Student: The target is a YdaS family helix-turn-helix protein from Agrobacterium vitis. How does a binder cover a surface where greasy side chains lie among charged ones, next to a tail rich in lysine and arginine?

Target: MVLKKPGTYPLSQGFRDAVEKCGSATALANRIGVTQQLLSLVSRGQQRISGELAIKISVETGVSLTALIPDRFEKPANREKTCVQKPPKRRA

Starting minibinder: GPSRKEAREIADYIFWILNNPELSTKFLRIIASMDNKEDAKKALDFIAEIYDNVLEYEISDEEKKEMIAELLLRSGVSASFMNKVIDLVEAAQ

In silico complex, binder last:
Amino acid sequence: MVLKKPGTYPLSQGFRDAVEKCGSATALANRIGVTQQLLSLVSRGQQRISGELAIKISVETGVSLTALIPDRFEKPANREKTCVQKPPKRRA
Amino acid sequence: GPSRKEAREIADYIFWILNNPELSTKFLRIIASMDNKEDAKKALDFIAEIYDNVLEYEISDEEKKEMIAELLLRSGVSASFMNKVIDLVEAAQ
């Protein structure tokens, strides 16, 4: 468990886009069934967007997960060339 | 439930889906639209766990795939979910 400082979590572009699509953070909160308080914490950088929250936002707004939670896709500093190859087909 | 080998093959598919933005968005809509809402919830919870507890780790892609396979074996996700993973990947280019 790590204590979180205010403003620690930069706001993702996907979150801004999702809020804009709904018209407000309050409207987004109402649409996805979460509290306005939760989205306020996210907006102020006091709370990370959890995987569960990102999924709810993505399903509702069509904003991609890579736009909503890019930190889960960007490796810690040394990940180069992240082209993940399509796995081989399963047996026949 | 799936065998360990099957779980790893499906985990490889899931890992690829989740690292492809357009495909992952389509995948979530497919899962959220499943007729069996309990199955859909289990699948979405499993996917959320990957985002929160696997993708951030500073470990190799192979180790992440193994973690996803282990999560899959414990997740209680349905055969319907696993078939949707397979169908999506096999339809994609």
């Amino acid at each position: 468990m790590v204590l979180k400082k205010p403003g620690t979590y930069p706001l993702s572009q996907g979150f801004r886009d999702a809020v804009e699509k709904c018209g407000s953070a309050t409207a987004l909160a109402n649409r996805i069934g979460v509290t306005q308080q939760l989205l306020s914490l996210v907006s102020r950088g006091q709370q990370r967007i959890s995987g569960e929250l990102a999924i709810k936002i993505s399903v509702e707004t069509g904003v991609s997960l890579t736009a909503l939670i890019p930190d889960r896709f960007e490796k810690p500093a040394n990940r180069e060339k992240t082209c993940v190859q399509k796995p081989p087909k399963r047996r026949a | 439930g799936p065998s360990r080998k099957e779980a790893r093959e499906i985990a490889d598919y899931i890992f690829w889906i989740l690292n492809n933005p357009e495909l992952s968005t389509k995948f979530l809509r497919i899962i959220a639209s499943m007729d069996n809402k309990e199955d859909a919830k289990k699948a979405l919870d499993f996917i959320a766990e990957i985002y929160d507890n696997v993708l951030e780790y500073e470990i190799s892609d192979e180790e992440k795939k193994e973690m996803i396979a282990e999560l899959l074996l414990r997740s209680g996700v349905s055969a319907s979910f696993m078939n949707k993973v397979i169908d999506l990947v096999e339809a994609a280019q």

Tutor: It has to bury hydrophobic groups without stranding charges. All the structures and binding effects we discuss are computed predictions, not laboratory measurements.

Student: In the binder's helix 1, Y13 lies against the target's P87 and R90 and hydrogen-bonds to the R90 backbone. Is binding worse or better with Y13L?

Tutor: Worse, as predicted, and the mutant cannot be placed reliably. Leucine probably misses tyrosine's ring and hydroxyl.

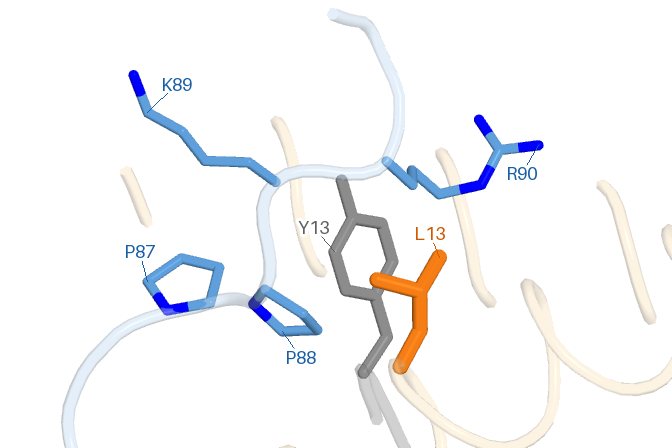
Y13L near target P87 and R90, with the old side chain gray, the new one orange and target residues blue. Only one of the repeated predictions is pictured each time, with dashes for its possible hydrogen bonds; the text goes by what most predictions agree on, which may be fewer bonds.

Student: D52, in helix 3, hydrogen-bonds to the target's G51 backbone and forms a salt bridge with its R72. Does D52E lose or gain affinity?

Tutor: It loses predicted affinity, and its docking is uncertain. The charge is the same, so the extra length may spoil the geometry.

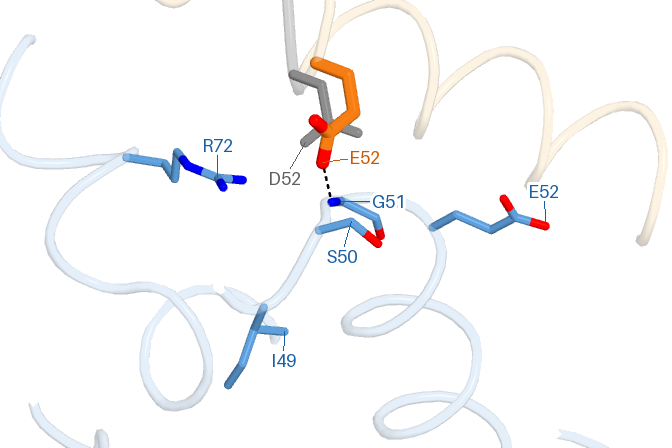
D52E near target G51, E52 and R72.

Student: E9, in helix 1, pairs with target R90. Does E9I improve complementarity?

Tutor: No, modelled binding worsens, with no dependable arrangement. Isoleucine cannot form that salt bridge, which may explain it.

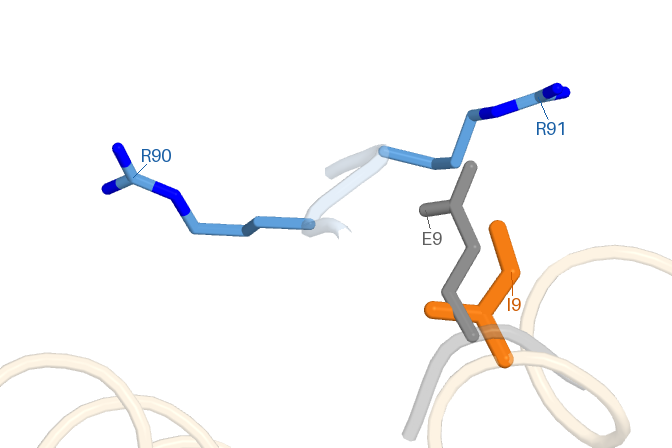
E9I near target R90 and R91.

Student: L28, in helix 2, rests on target I55 and L65. Is binding worse or better with L28K?

Tutor: It is predicted to be worse, and no convincing complex emerges. Burying a charge against those hydrophobic residues is probably costly.

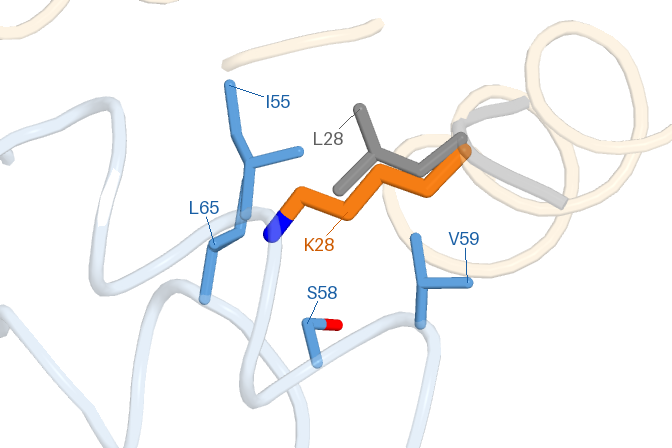
L28K laid onto the earlier design's pose, near target I55 and L65.

Student: V89, in helix 5, hydrogen-bonds through its backbone to target K86. Does V89Q lose or gain affinity?

Tutor: Neither, by prediction. Glutamine only grazes target K86 through K89, and binder W16 loses its bond to the target's V84 backbone, so those bonds may matter little.

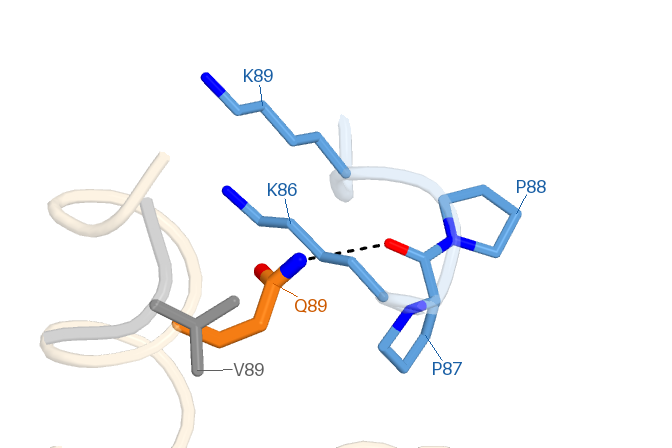
V89Q near target K86, P87, P88 and K89.

Student: Back at D52, which holds target G51 and R72, does D52Q improve the fit?

Tutor: No, computed binding worsens, and the binder's placement is unclear. Glutamine is both longer and neutral, and either could hurt.

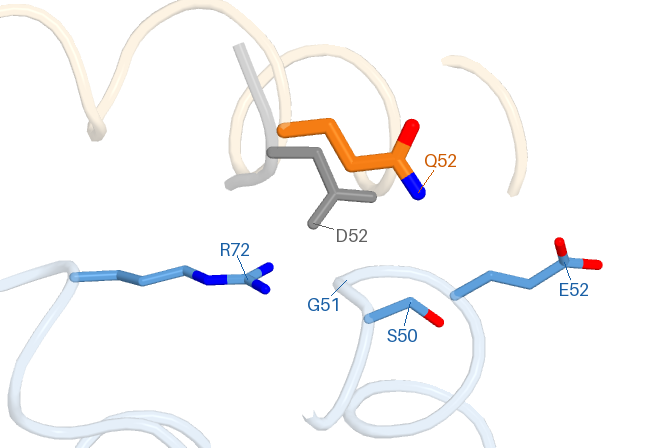
D52Q near target G51, E52 and R72.

Student: T25, in helix 2, just brushes target S58, G62, S64 and L65. Is T25H worse or better?

Tutor: Neither; predicted binding is about the same. Histidine settles against target G62 and S64, and binder L44 meets target I55, but binder D12, A48 and A92 lose contacts. The changes may cancel.

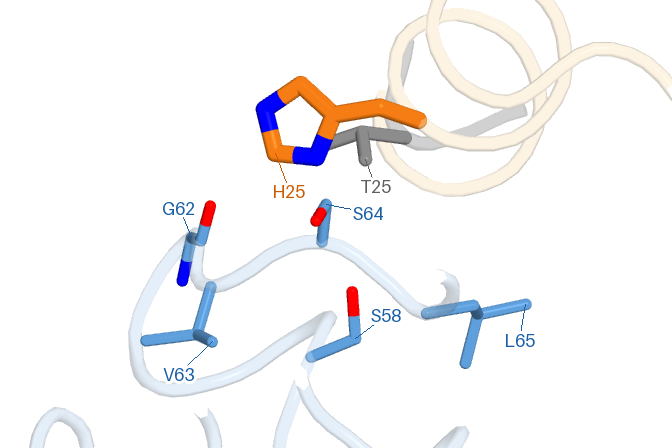
T25H near target S58, G62, S64 and L65.

Student: R29, also in helix 2, hydrogen-bonds to the target's V59 backbone. Does R29K lose or gain affinity?

Tutor: Neither gain nor loss is predicted. Lysine only skims target V59 and G62, suggesting that the bond is dispensable.

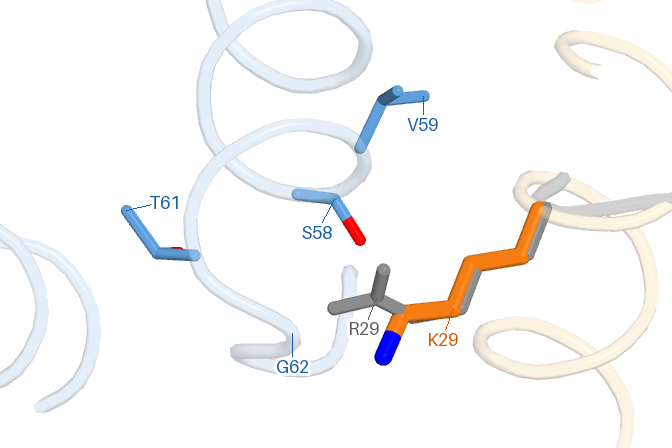
R29K near target V59 and G62.

Student: Does replacing that same hydrogen-bonding arginine with a ring, R29F, improve complementarity?

Tutor: No, modelled binding worsens, without a trustworthy complex. Since lysine is tolerated, this position may prefer a flexible, positive side chain.

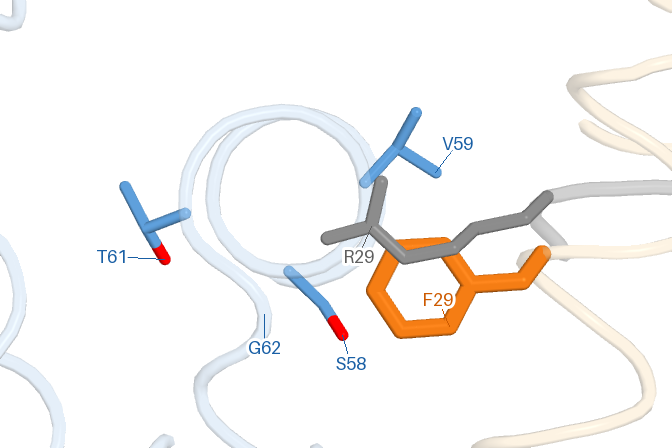
R29F near target V59 and G62.

Student: I86, in helix 5, leans on target R90. Is binding worse or better with I86Q?

Tutor: Neither, in the prediction. Glutamine keeps that contact and adds a hydrogen bond to R90, perhaps offset by binder W16 losing its bond to target V84. The starting sequence remains the working design.

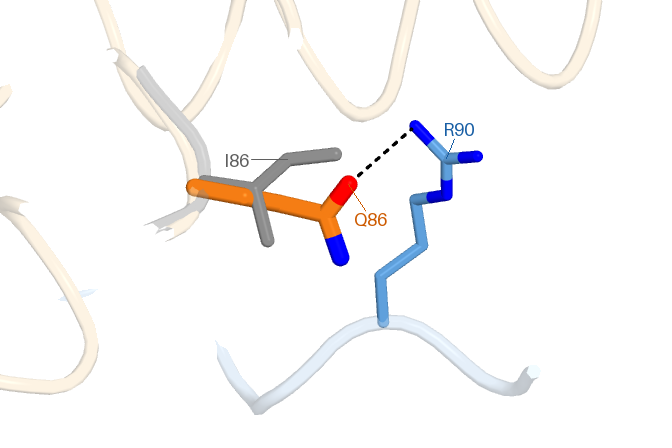
I86Q near target R90.

Student: L55, in a binder loop, hardly reaches target R72 and F73. Does L55F lose or gain affinity?

Tutor: It gains a great deal of predicted affinity and becomes the working design. Phenylalanine lies against R72, and its backbone hydrogen-bonds to target K75. The broad ring plausibly suits arginine's flat group and long stem. Meanwhile, binder D12 and W16 lose contacts with P87 and V84 in the target's tail.

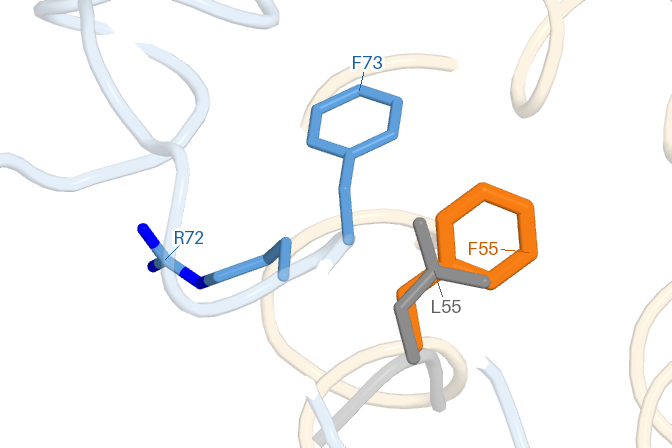
L55F near target R72 and F73.

Student: D52 now touches target S50 as well as bonding to G51 and R72. Does D52N improve the interface?

Tutor: No, computed binding worsens. Asparagine keeps the G51 hydrogen bond but loses the salt bridge and the S50 contact. Taken with D52E and D52Q, this suggests that both short reach and negative charge matter.

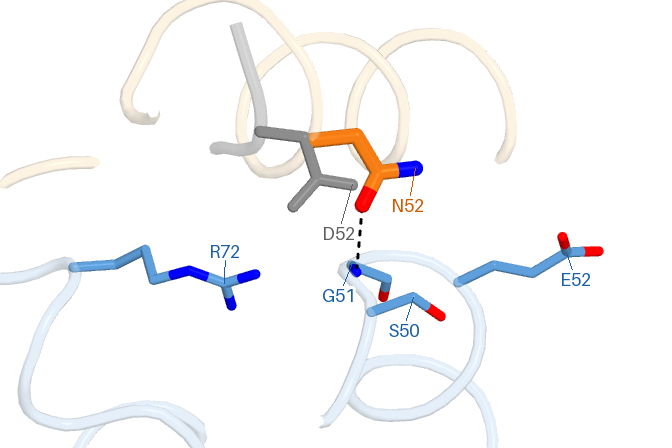
D52N near target S50, G51 and R72.

Student: The binder's loop residue E56 forms a salt bridge with target R48. Is binding worse or better with E56A?

Tutor: Better, as modelled, so E56A joins L55F in the working design. Alanine makes only glancing contact with target L3, R48 and R72, while binder Q93 gains a hydrogen bond to the target's P88 backbone. These contacts don't clearly explain why giving up a salt bridge helps.

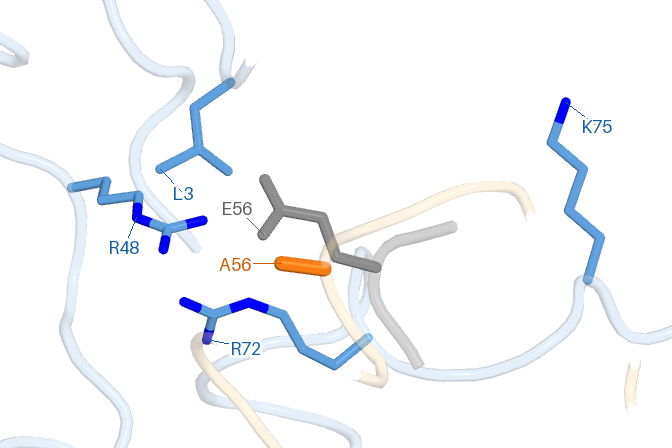
E56A near target L3, R48 and R72.

Student: Y51, in helix 3, sits against target L65, I69, R72 and F73. Does Y51L lose or gain affinity relative to the working design?

Tutor: It gains predicted affinity and is kept too. Leucine nestles among target G51, I55, L65 and I69, and its backbone hydrogen-bonds to R72. Nearby, binder T25 trades target S64 and L65 for G62, R29 engages target V59, and D52 leaves target S50. The smaller side chain may seat the helices better on the hydrophobic patch.

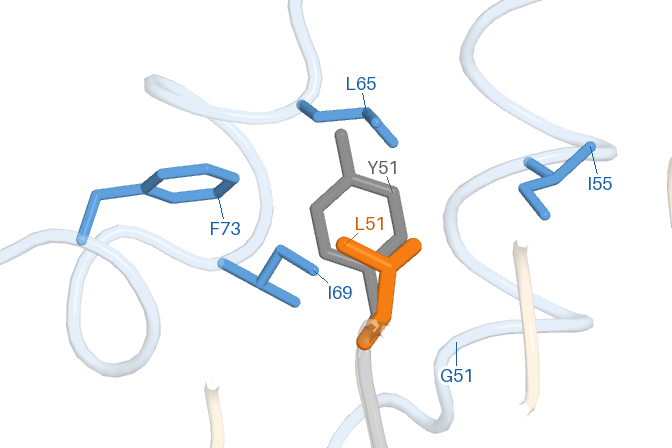
Y51L, with the old binder laid onto the new pose, near target G51, I55, L65 and I69.

Student: E62, in helix 4, has no consistent contact with the target. Does E62K improve complementarity?

Tutor: No, expected binding is essentially unchanged, probably because lysine finds no partner either. Elsewhere, binder E90 pairs with target R90, and binder K5 approaches the like-charged target R91. The substitution is not kept.

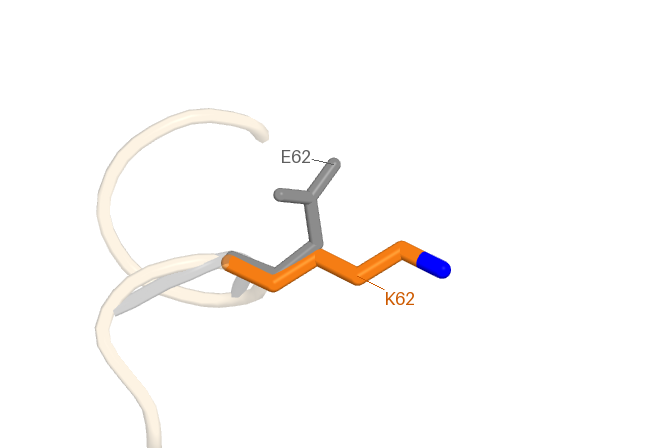
E62K, with the old binder laid onto the new pose and no target residue close enough to draw.

Student: K64, also in helix 4, sits near another positive charge, target K75. Is K64R worse or better?

Tutor: Neither, by prediction, so lysine stays. Arginine lies near target K4 instead, apparently exchanging one repulsion for another.

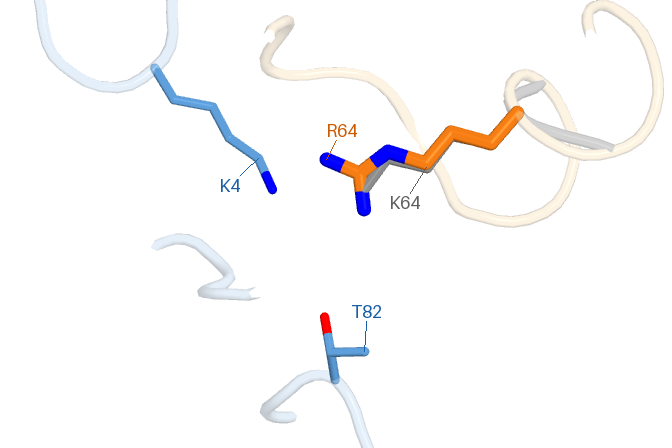
K64R, with the old binder laid onto the new pose, near target K4 and T82.

Student: L28 still rests on target I55 and L65. Does L28W lose or gain affinity?

Tutor: The predicted loss is large. Tryptophan keeps those neighbours, reaches target S58 and V59, and hydrogen-bonds to S58, while binder N19 bonds to target R79. But binder A32 loses target V59, and binder D61 loses its salt bridge to target K75. The bulky ring may wedge the surfaces out of register, despite its own added contacts.

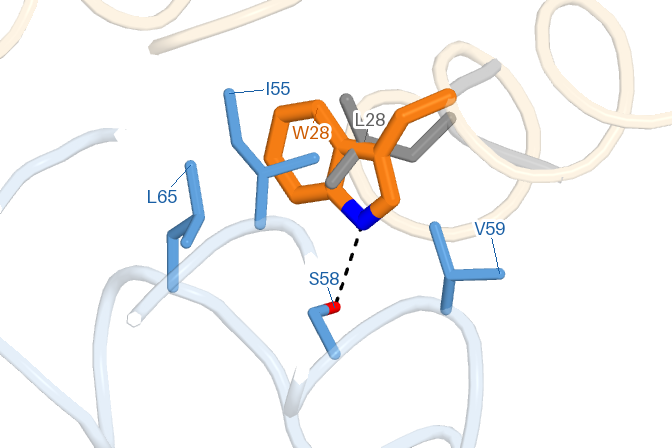
L28W, with the old binder laid onto the new pose, near target I55, S58, V59 and L65.

Student: Which design comes out best overall?

Tutor: Y51L/L55F/E56A, which is predicted to bind far better than the start and has a confidently modelled interface.

Its sequence: GPSRKEAREIADYIFWILNNPELSTKFLRIIASMDNKEDAKKALDFIAEILDNVFAYEISDEEKKEMIAELLLRSGVSASFMNKVIDLVEAAQ

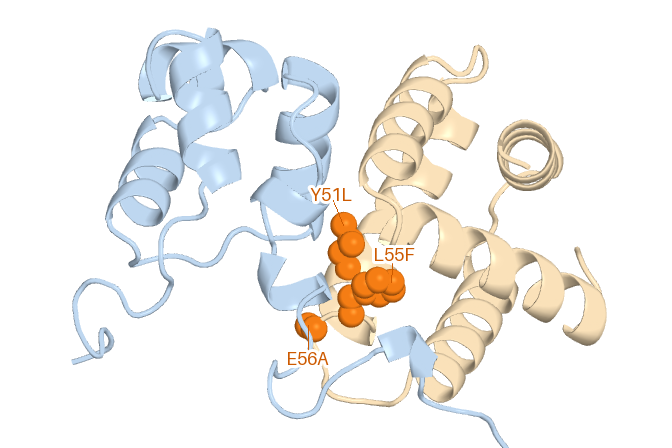
The whole final complex, with the target pale blue, the binder pale orange and the Y51L/L55F/E56A side chains as orange spheres.

Student: So what does this target want from a binder?

Tutor: The predictions favor medium-sized hydrophobic side chains, L28 and L51, on the target patch around I55 and L65, with binder A32, I47 and A48 packing alongside. At target R72, they favor a short acid, D52, and an aromatic ring, F55, followed by alanine rather than glutamate at 56. Binder position 29 accepts arginine or lysine.

They disfavor lysine or tryptophan at 28, phenylalanine at 29, and lengthening or neutralizing D52. E9I and Y13L hurt the starting design, though contacts with the target's tail do not feature in the final modelled interface. That rests mainly on the binder's helices 2 and 3 and the loop that follows.